Tuning a helical minibinder against a tick SP-RING domain

The target is an SP-RING-type domain-containing protein from the tick Amblyomma americanum, and the sequence used here may cover just one domain of it.

Target sequence: MFLPTCASCGVQVSLDCPLAQRTINIPCRGVRCGHAQCFDVYSYLGCHEATLEPSWCCPVCREKVFVQDIRVDVFTLNILIRAGARFNAVELRADGSCEFPTSGDDRNVSGGKDSSAKAEAAP

The binder is a helical miniprotein of 85 residues.

Starting design: MSEREIYYEILRRLLKKMMRKLPNADEDEKRALRELMEEFEEFMEELEESPEELDEEELSKIFIEIIVIIWRLFRRIIIRRRRRQ

This is the structural model for those sequences.
Amino acid sequence: MFLPTCASCGVQVSLDCPLAQRTINIPCRGVRCGHAQCFDVYSYLGCHEATLEPSWCCPVCREKVFVQDIRVDVFTLNILIRAGARFNAVELRADGSCEFPTSGDDRNVSGGKDSSAKAEAAP
Amino acid sequence: MSEREIYYEILRRLLKKMMRKLPNADEDEKRALRELMEEFEEFMEELEESPEELDEEELSKIFIEIIVIIWRLFRRIIIRRRRRQ
């Protein structure tokens, strides 16, 4: 997890998988991914093992993520356990803390589009 | 949360996904799933006995390999049953 320049600045991260657009079951990233946003391991396998011409590209940063490059993201898993399906996003802070949005006050509008994972902070 | 608790939660989520697929499985497939779950639980018990032998990265790689094997098995079973139906 890589920090922004300001300690009080937060980064919004979706708890929904960018591939399935539903809650991540087992969160993962590739070993070379430099972003906090995770995707679901089952959705990723479904997209690439079920396709005639699989790209094996991360849905967030487009780096190659072959099966052997997939890593479980323990940090996000802990967040998902705490969220208990009540939240679809979390704000990550530079000190490693996180906060859930209040009552649907979710300002994350990156809805599955990814142009730059780390360079795109909140609006 | 300890590494052991994290991998127990991964197992719990995997079991939940298996149980969601179970209504579409026949009795032989249900038996195979139960046997696989028992083997998985035995592996987790071994990890509890020696929690410091594997670092977090190695555990993640092993769990990903297990998840992939299980996912491929489920995919073949579900697709095969749809073709028969």

The site on the target includes a helical stretch carrying Y42, L45, G46, E49 and A50, a short strand from I70 to V72, and a helix presenting V74, L77, N78 and I81. V67 and the loop from I24 to I26 also border it. The binder meets this surface with its first and third helices. Every structure and every effect on binding described here comes from a computer prediction, with nothing measured. Mutations are always in the binder, and each trial is built on and compared with the best design so far.

Trial 1. R13E reverses a charge in the first helix, where the arginine only grazes the target's I81. The variant ranks about the same and is not kept. The glutamate finds no steady partner, while the binder's I67 picks up the target's V41. With so little contact at position 13 in this design, there was probably little to lose.

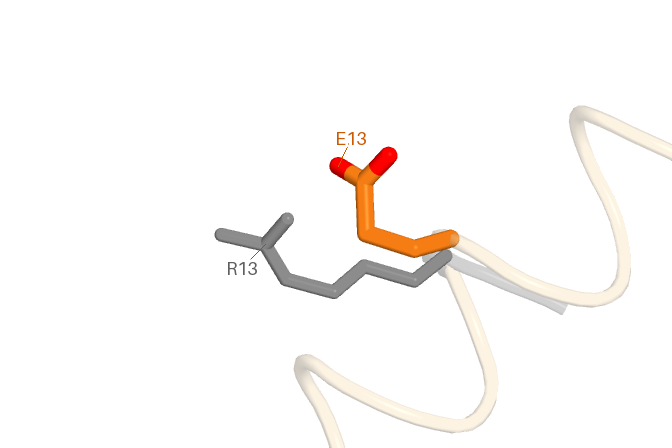
R13E, with the old binder laid onto the new pose, has the old side chain in gray and the new in orange; target residues, blue in these close-ups, are too distant to be drawn here. Only one of the repeated predictions is pictured each time, with dashes for its possible hydrogen bonds; a bond that most other predictions lack is treated as absent in the text.

Trial 2. M1Q replaces the binder's first residue, which has no lasting contact with the target at this stage. The prediction is essentially unchanged, so methionine stays. Glutamine makes no stable contact either, as might be expected at a loose chain end.

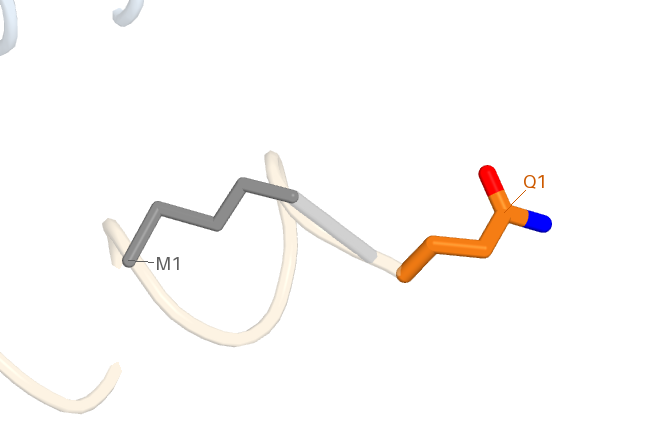
M1Q, with the old binder laid onto the new pose and no target residue near enough to draw.

Trial 3. L59I and W71F are both in the third helix. L59 has no regular contact with the target, whereas W71 lies against its Y42, L45, G46 and E49. The pair comes out ahead in the prediction and becomes the best design so far. F71 covers the same residues, I59 stays out of the interface, and the binder's I67 gains the target's V41. A smaller ring may settle more easily into the shallow spot over glycine, but the credit cannot be divided between the mutations.

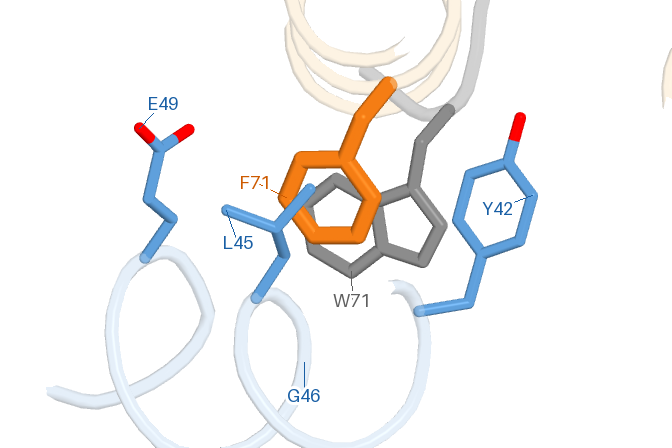
W71F, shown with the target's Y42, L45, G46 and E49.

Trial 4. R72A shortens an arginine that forms a salt bridge with the target's E49. The result is a large predicted loss, and the mutation is dropped. The variant has no reliable bound pose from which to read contacts. Alanine gives up both the charge and nearly all the bulk, and may simply be too small for this position.

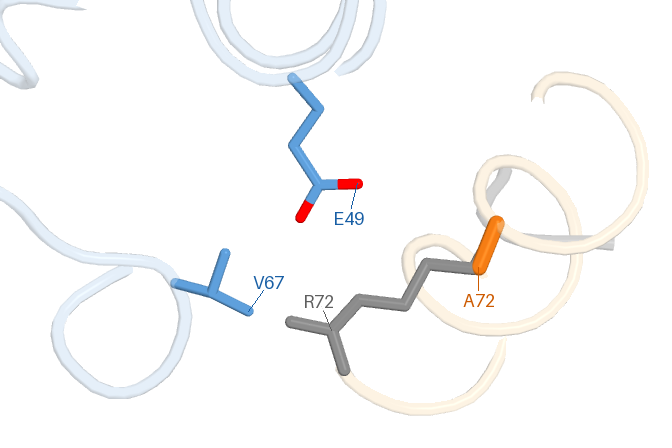
R72A laid onto the earlier design's pose, with the target's E49 and V67.

Trial 5. M1E and R75I change opposite ends of the binder. M1 now rests on the target's I81, while R75 forms a salt bridge with E49, hydrogen-bonds to its backbone and leans on A50. This variant ranks far worse and is set aside. It cannot be placed on the target with confidence. Isoleucine cannot supply arginine's polar interactions, and glutamate is a poor partner for a hydrophobic side chain, so either change could be responsible.

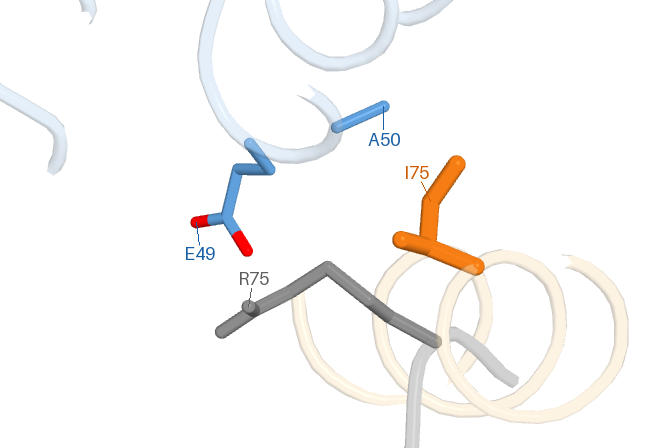
R75I, shown with the target's E49 and A50.

Trial 6. V68T swaps a methyl group for a hydroxyl on a residue that touches the target's V67. It is expected to reduce affinity, so valine stays. The bound pose is again uncertain. Because the two side chains are almost the same shape, the likely cost is putting a polar group into hydrophobic surroundings.

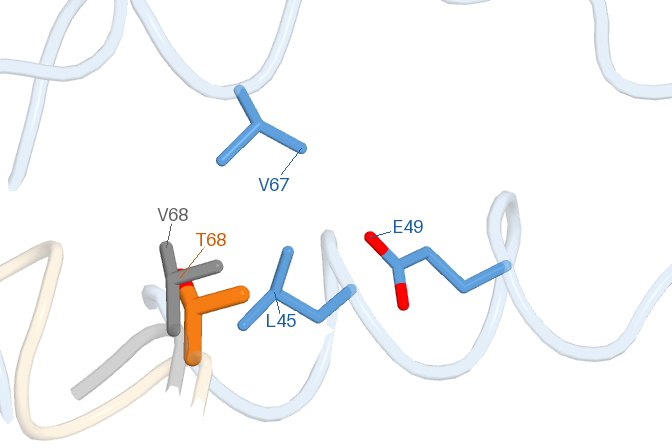
V68T, shown with the target's L45, E49 and V67.

Trial 7. R72V puts a small branched residue in place of the arginine paired with the target's E49. It ranks lower, though less severely than alanine did, and is not kept. No dependable pose emerges. Both replacements lack the charge, so the milder loss hints that side-chain size matters here.

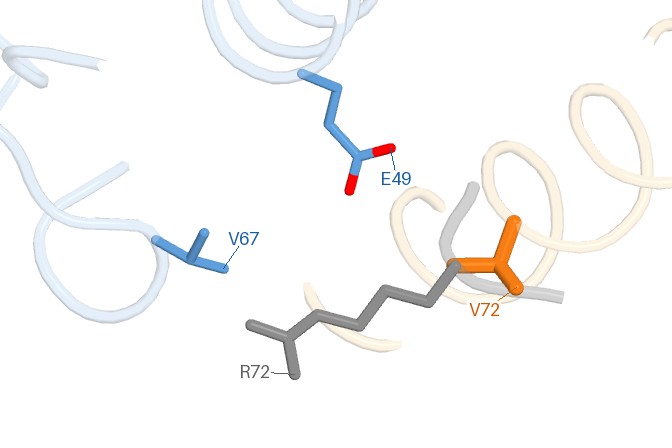
R72V, shown with the target's E49 and V67.

Trial 8. S60N alters a serine that hydrogen-bonds to the backbone of the target's V72. The outcome is a predicted gain, and the mutation is carried forward. Asparagine keeps that bond and also packs against the target's R71 and V72. Its amide suits the exposed edge of a strand, and the extra size probably lets it fill the space more closely.

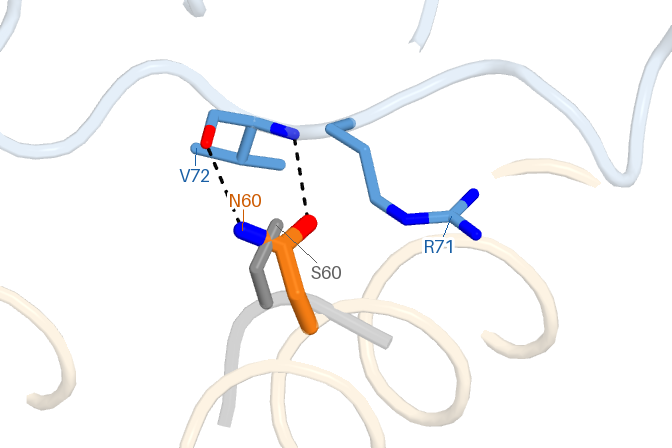
S60N, shown with the target's R71 and V72.

Trial 9. F74M changes a third-helix phenylalanine with no persistent target contact. The variant ranks far higher and takes over as the best design so far. Methionine only brushes the target's Y42, and the binder's Y7 eases off the target's V74. These contacts do not explain so large a gain. One possibility is that a flexible side chain lets the binder's helices fit together better.

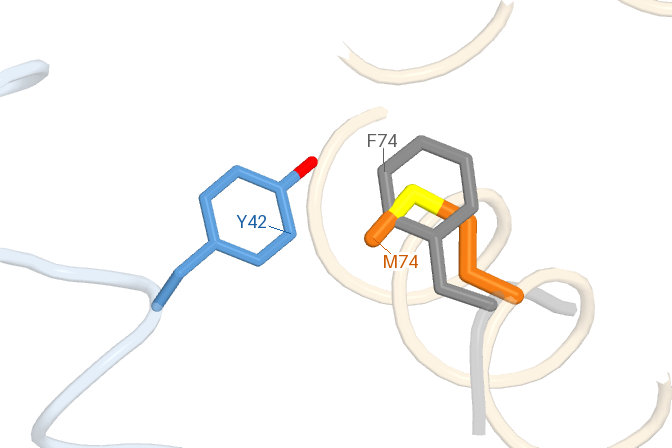
F74M, shown with the target's Y42.

Trial 10. M18L makes a conservative swap in the first helix, where methionine has no steady hold on the target. It comes out far behind in the prediction and is discarded. Leucine does not engage the target either, but contacts move elsewhere. The binder's E3 and Y7 gain the target's V74 and F63 gains V72, while M1 and E9 lose I81 and I6 loses V74. The branched side chain may shift how the first helix sits.

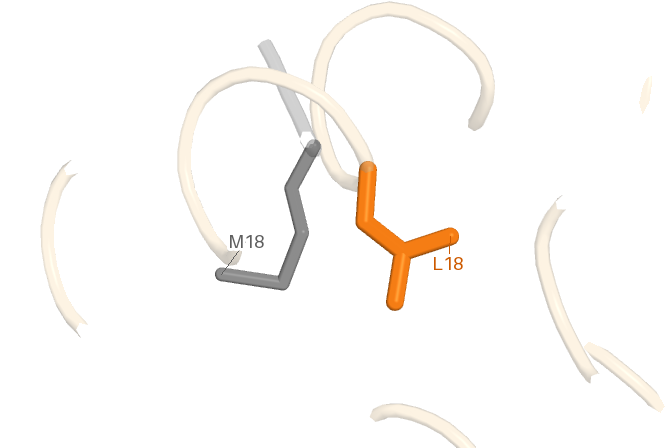
M18L, with no target residue close enough to appear.

Trial 11. K17D and K61Q replace two lysines. K17 lies against the target's Y42, and K61 packs on the target's R71 despite their like charges. Together they are expected to reduce affinity sharply, and neither is kept. Q61 still packs on R71, but D17 only skims N25 and Y42. A short, negative aspartate probably covers the tyrosine ring less well than lysine does, though this trial alone cannot assign the blame.

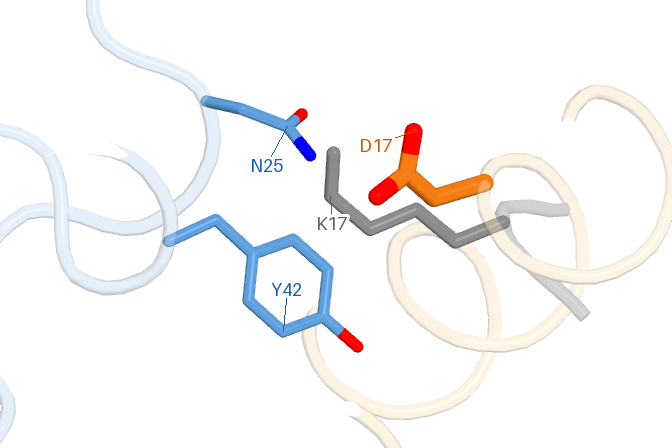
K17D, shown with the target's N25 and Y42.

Trial 12. M1Q returns, paired with F71H. Here M1 touches the target's I81, and F71 spans Y42, L45, G46 and E49. The combination ranks far lower and is dropped. Q1 loses I81. H71 keeps Y42 and L45 and hydrogen-bonds to E49, but no longer covers G46, and the binder's R75 leaves A50. A polar ring may suit this patch poorly even with a new hydrogen bond. Still, M1Q was neutral only in a design where M1 had no steady contact, so it may share the cost.

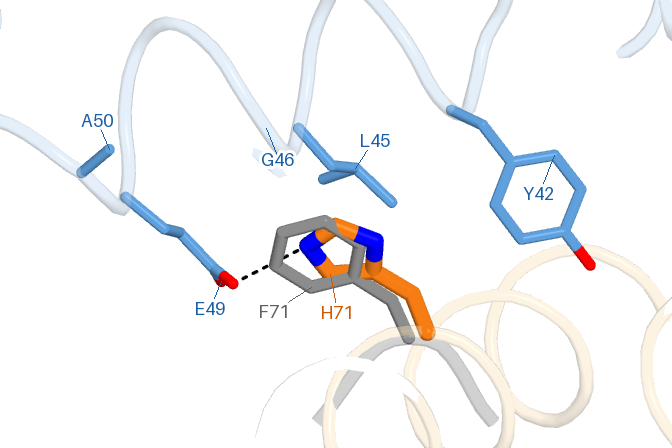
F71H, shown with the target's Y42, L45, G46, E49 and A50.

Trial 13. Y7L replaces a first-helix tyrosine that makes only glancing contact with the target's V74. The predicted loss is large, and tyrosine stays. Leucine actually packs against V72 and V74, with the binder's E3 and F63 joining in nearby. Meanwhile M1 and E9 lose the target's I81, and R13 loses its hydrogen bond to the backbone of N25. As in trial 10, the first helix seems to shift, gaining in one place at the expense of others.

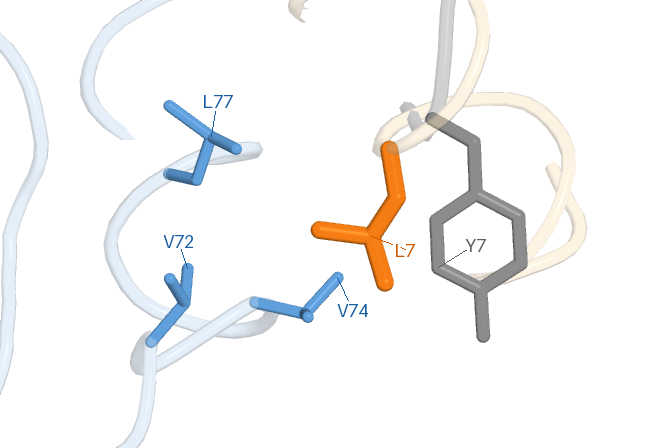
Y7L, shown with the target's V72, V74 and L77.

Trial 14. R72I exchanges the arginine that pairs with the target's E49 for isoleucine. The variant comes out roughly level and is not adopted. I72 has no steady target contact. The binder's Y7 gains V74, while K61 and I64 lose their packing on the target's R71 and R75 loses A50. The salt bridge thus looks dispensable in this design. Isoleucine's greater bulk may help where alanine and valine fell short, but those were tried before S60N and F74M, which could also account for the difference.

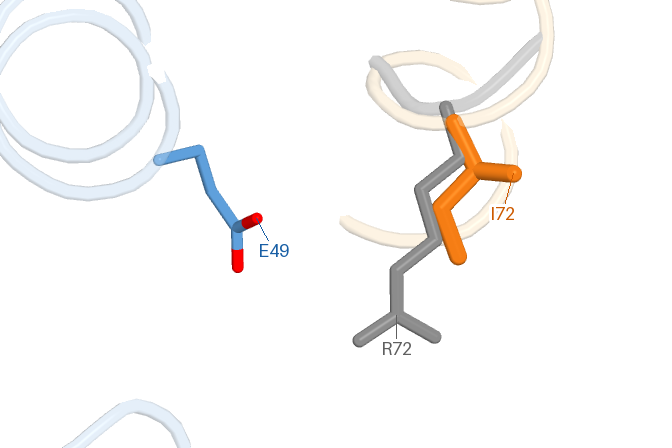
R72I, shown with the target's E49.

Trial 15. K61Q, now alone, neutralizes the lysine lying against the target's R71. Predicted binding holds about steady, and lysine is retained. Glutamine barely reaches R71, so any relief from charge repulsion may be offset by lost packing. This points to K17D as the likely source of the loss in trial 11.

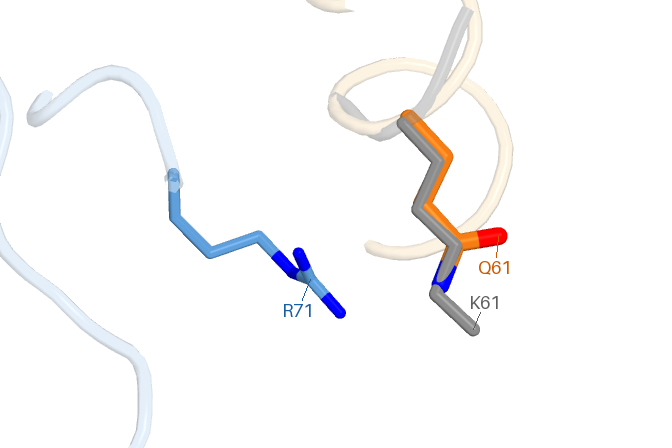
K61Q, shown with the target's R71.

Trial 16. Y7L is combined with L47V. Y7 lightly touches the target's V74, and L47, in the second helix, has no stable target contact. The pair ranks far worse and is not kept. L7 only grazes V74, and V47 stays out of the interface. The binder's F63 gains V72, but I6 loses N78, E9 loses I81 and R75 loses A50. Y7L caused a large predicted loss alone, and L47V does not rescue it.

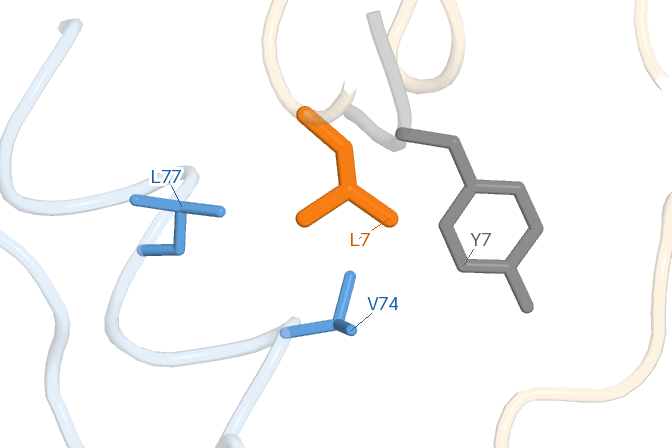
Y7L, shown with the target's V74 and L77.

The best design overall is the one from trial 9, carrying L59I, S60N, W71F and F74M. It ranks far better than the starting design, and its interface is predicted with confidence.

Final design: MSEREIYYEILRRLLKKMMRKLPNADEDEKRALRELMEEFEEFMEELEESPEELDEEEINKIFIEIIVIIFRLMRRIIIRRRRRQ

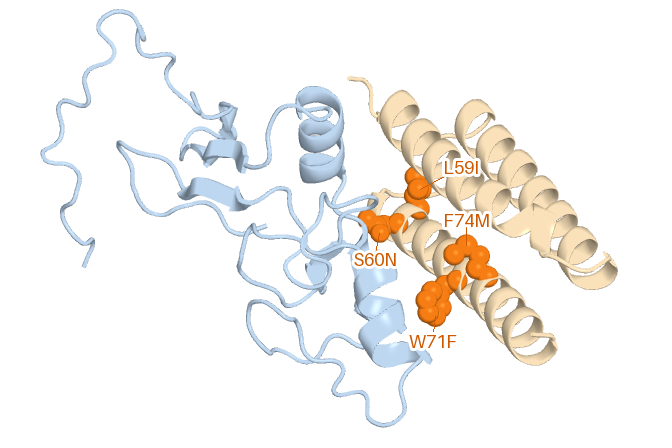
The final complex, with the target in pale blue, the binder in pale orange and side chains that differ from the start as orange spheres.

So what does this target want? The predictions favor a hydrophobic face on the third helix, with I64 on the target's I70 and R71, I67 on V41 and Y42, and a nonpolar ring such as F71 over Y42, L45 and G46. Along the target's strand, they favor an asparagine at binder position 60 that both bonds to the V72 backbone and packs beside it. The binder's E57 pairs with the target's R71, and position 61 accepts lysine or glutamine. Near the target's E49 and A50, the arginines at 72 and 75 are the safer choices, although isoleucine is tolerated at 72 and position 75 was never changed alone.

On the first helix, the favored arrangement has I6 and I10 on the target's L77, M1 and E9 on I81, R13 reaching N25, and L14 and K17 on Y42. Residues with little direct contact matter too: the predictions prefer tyrosine at 7 and methionine at 18 and 74. They argue against leucine at 7 or 18, threonine at 68 and small residues at 72, and, less certainly, against aspartate at 17 and histidine at 71.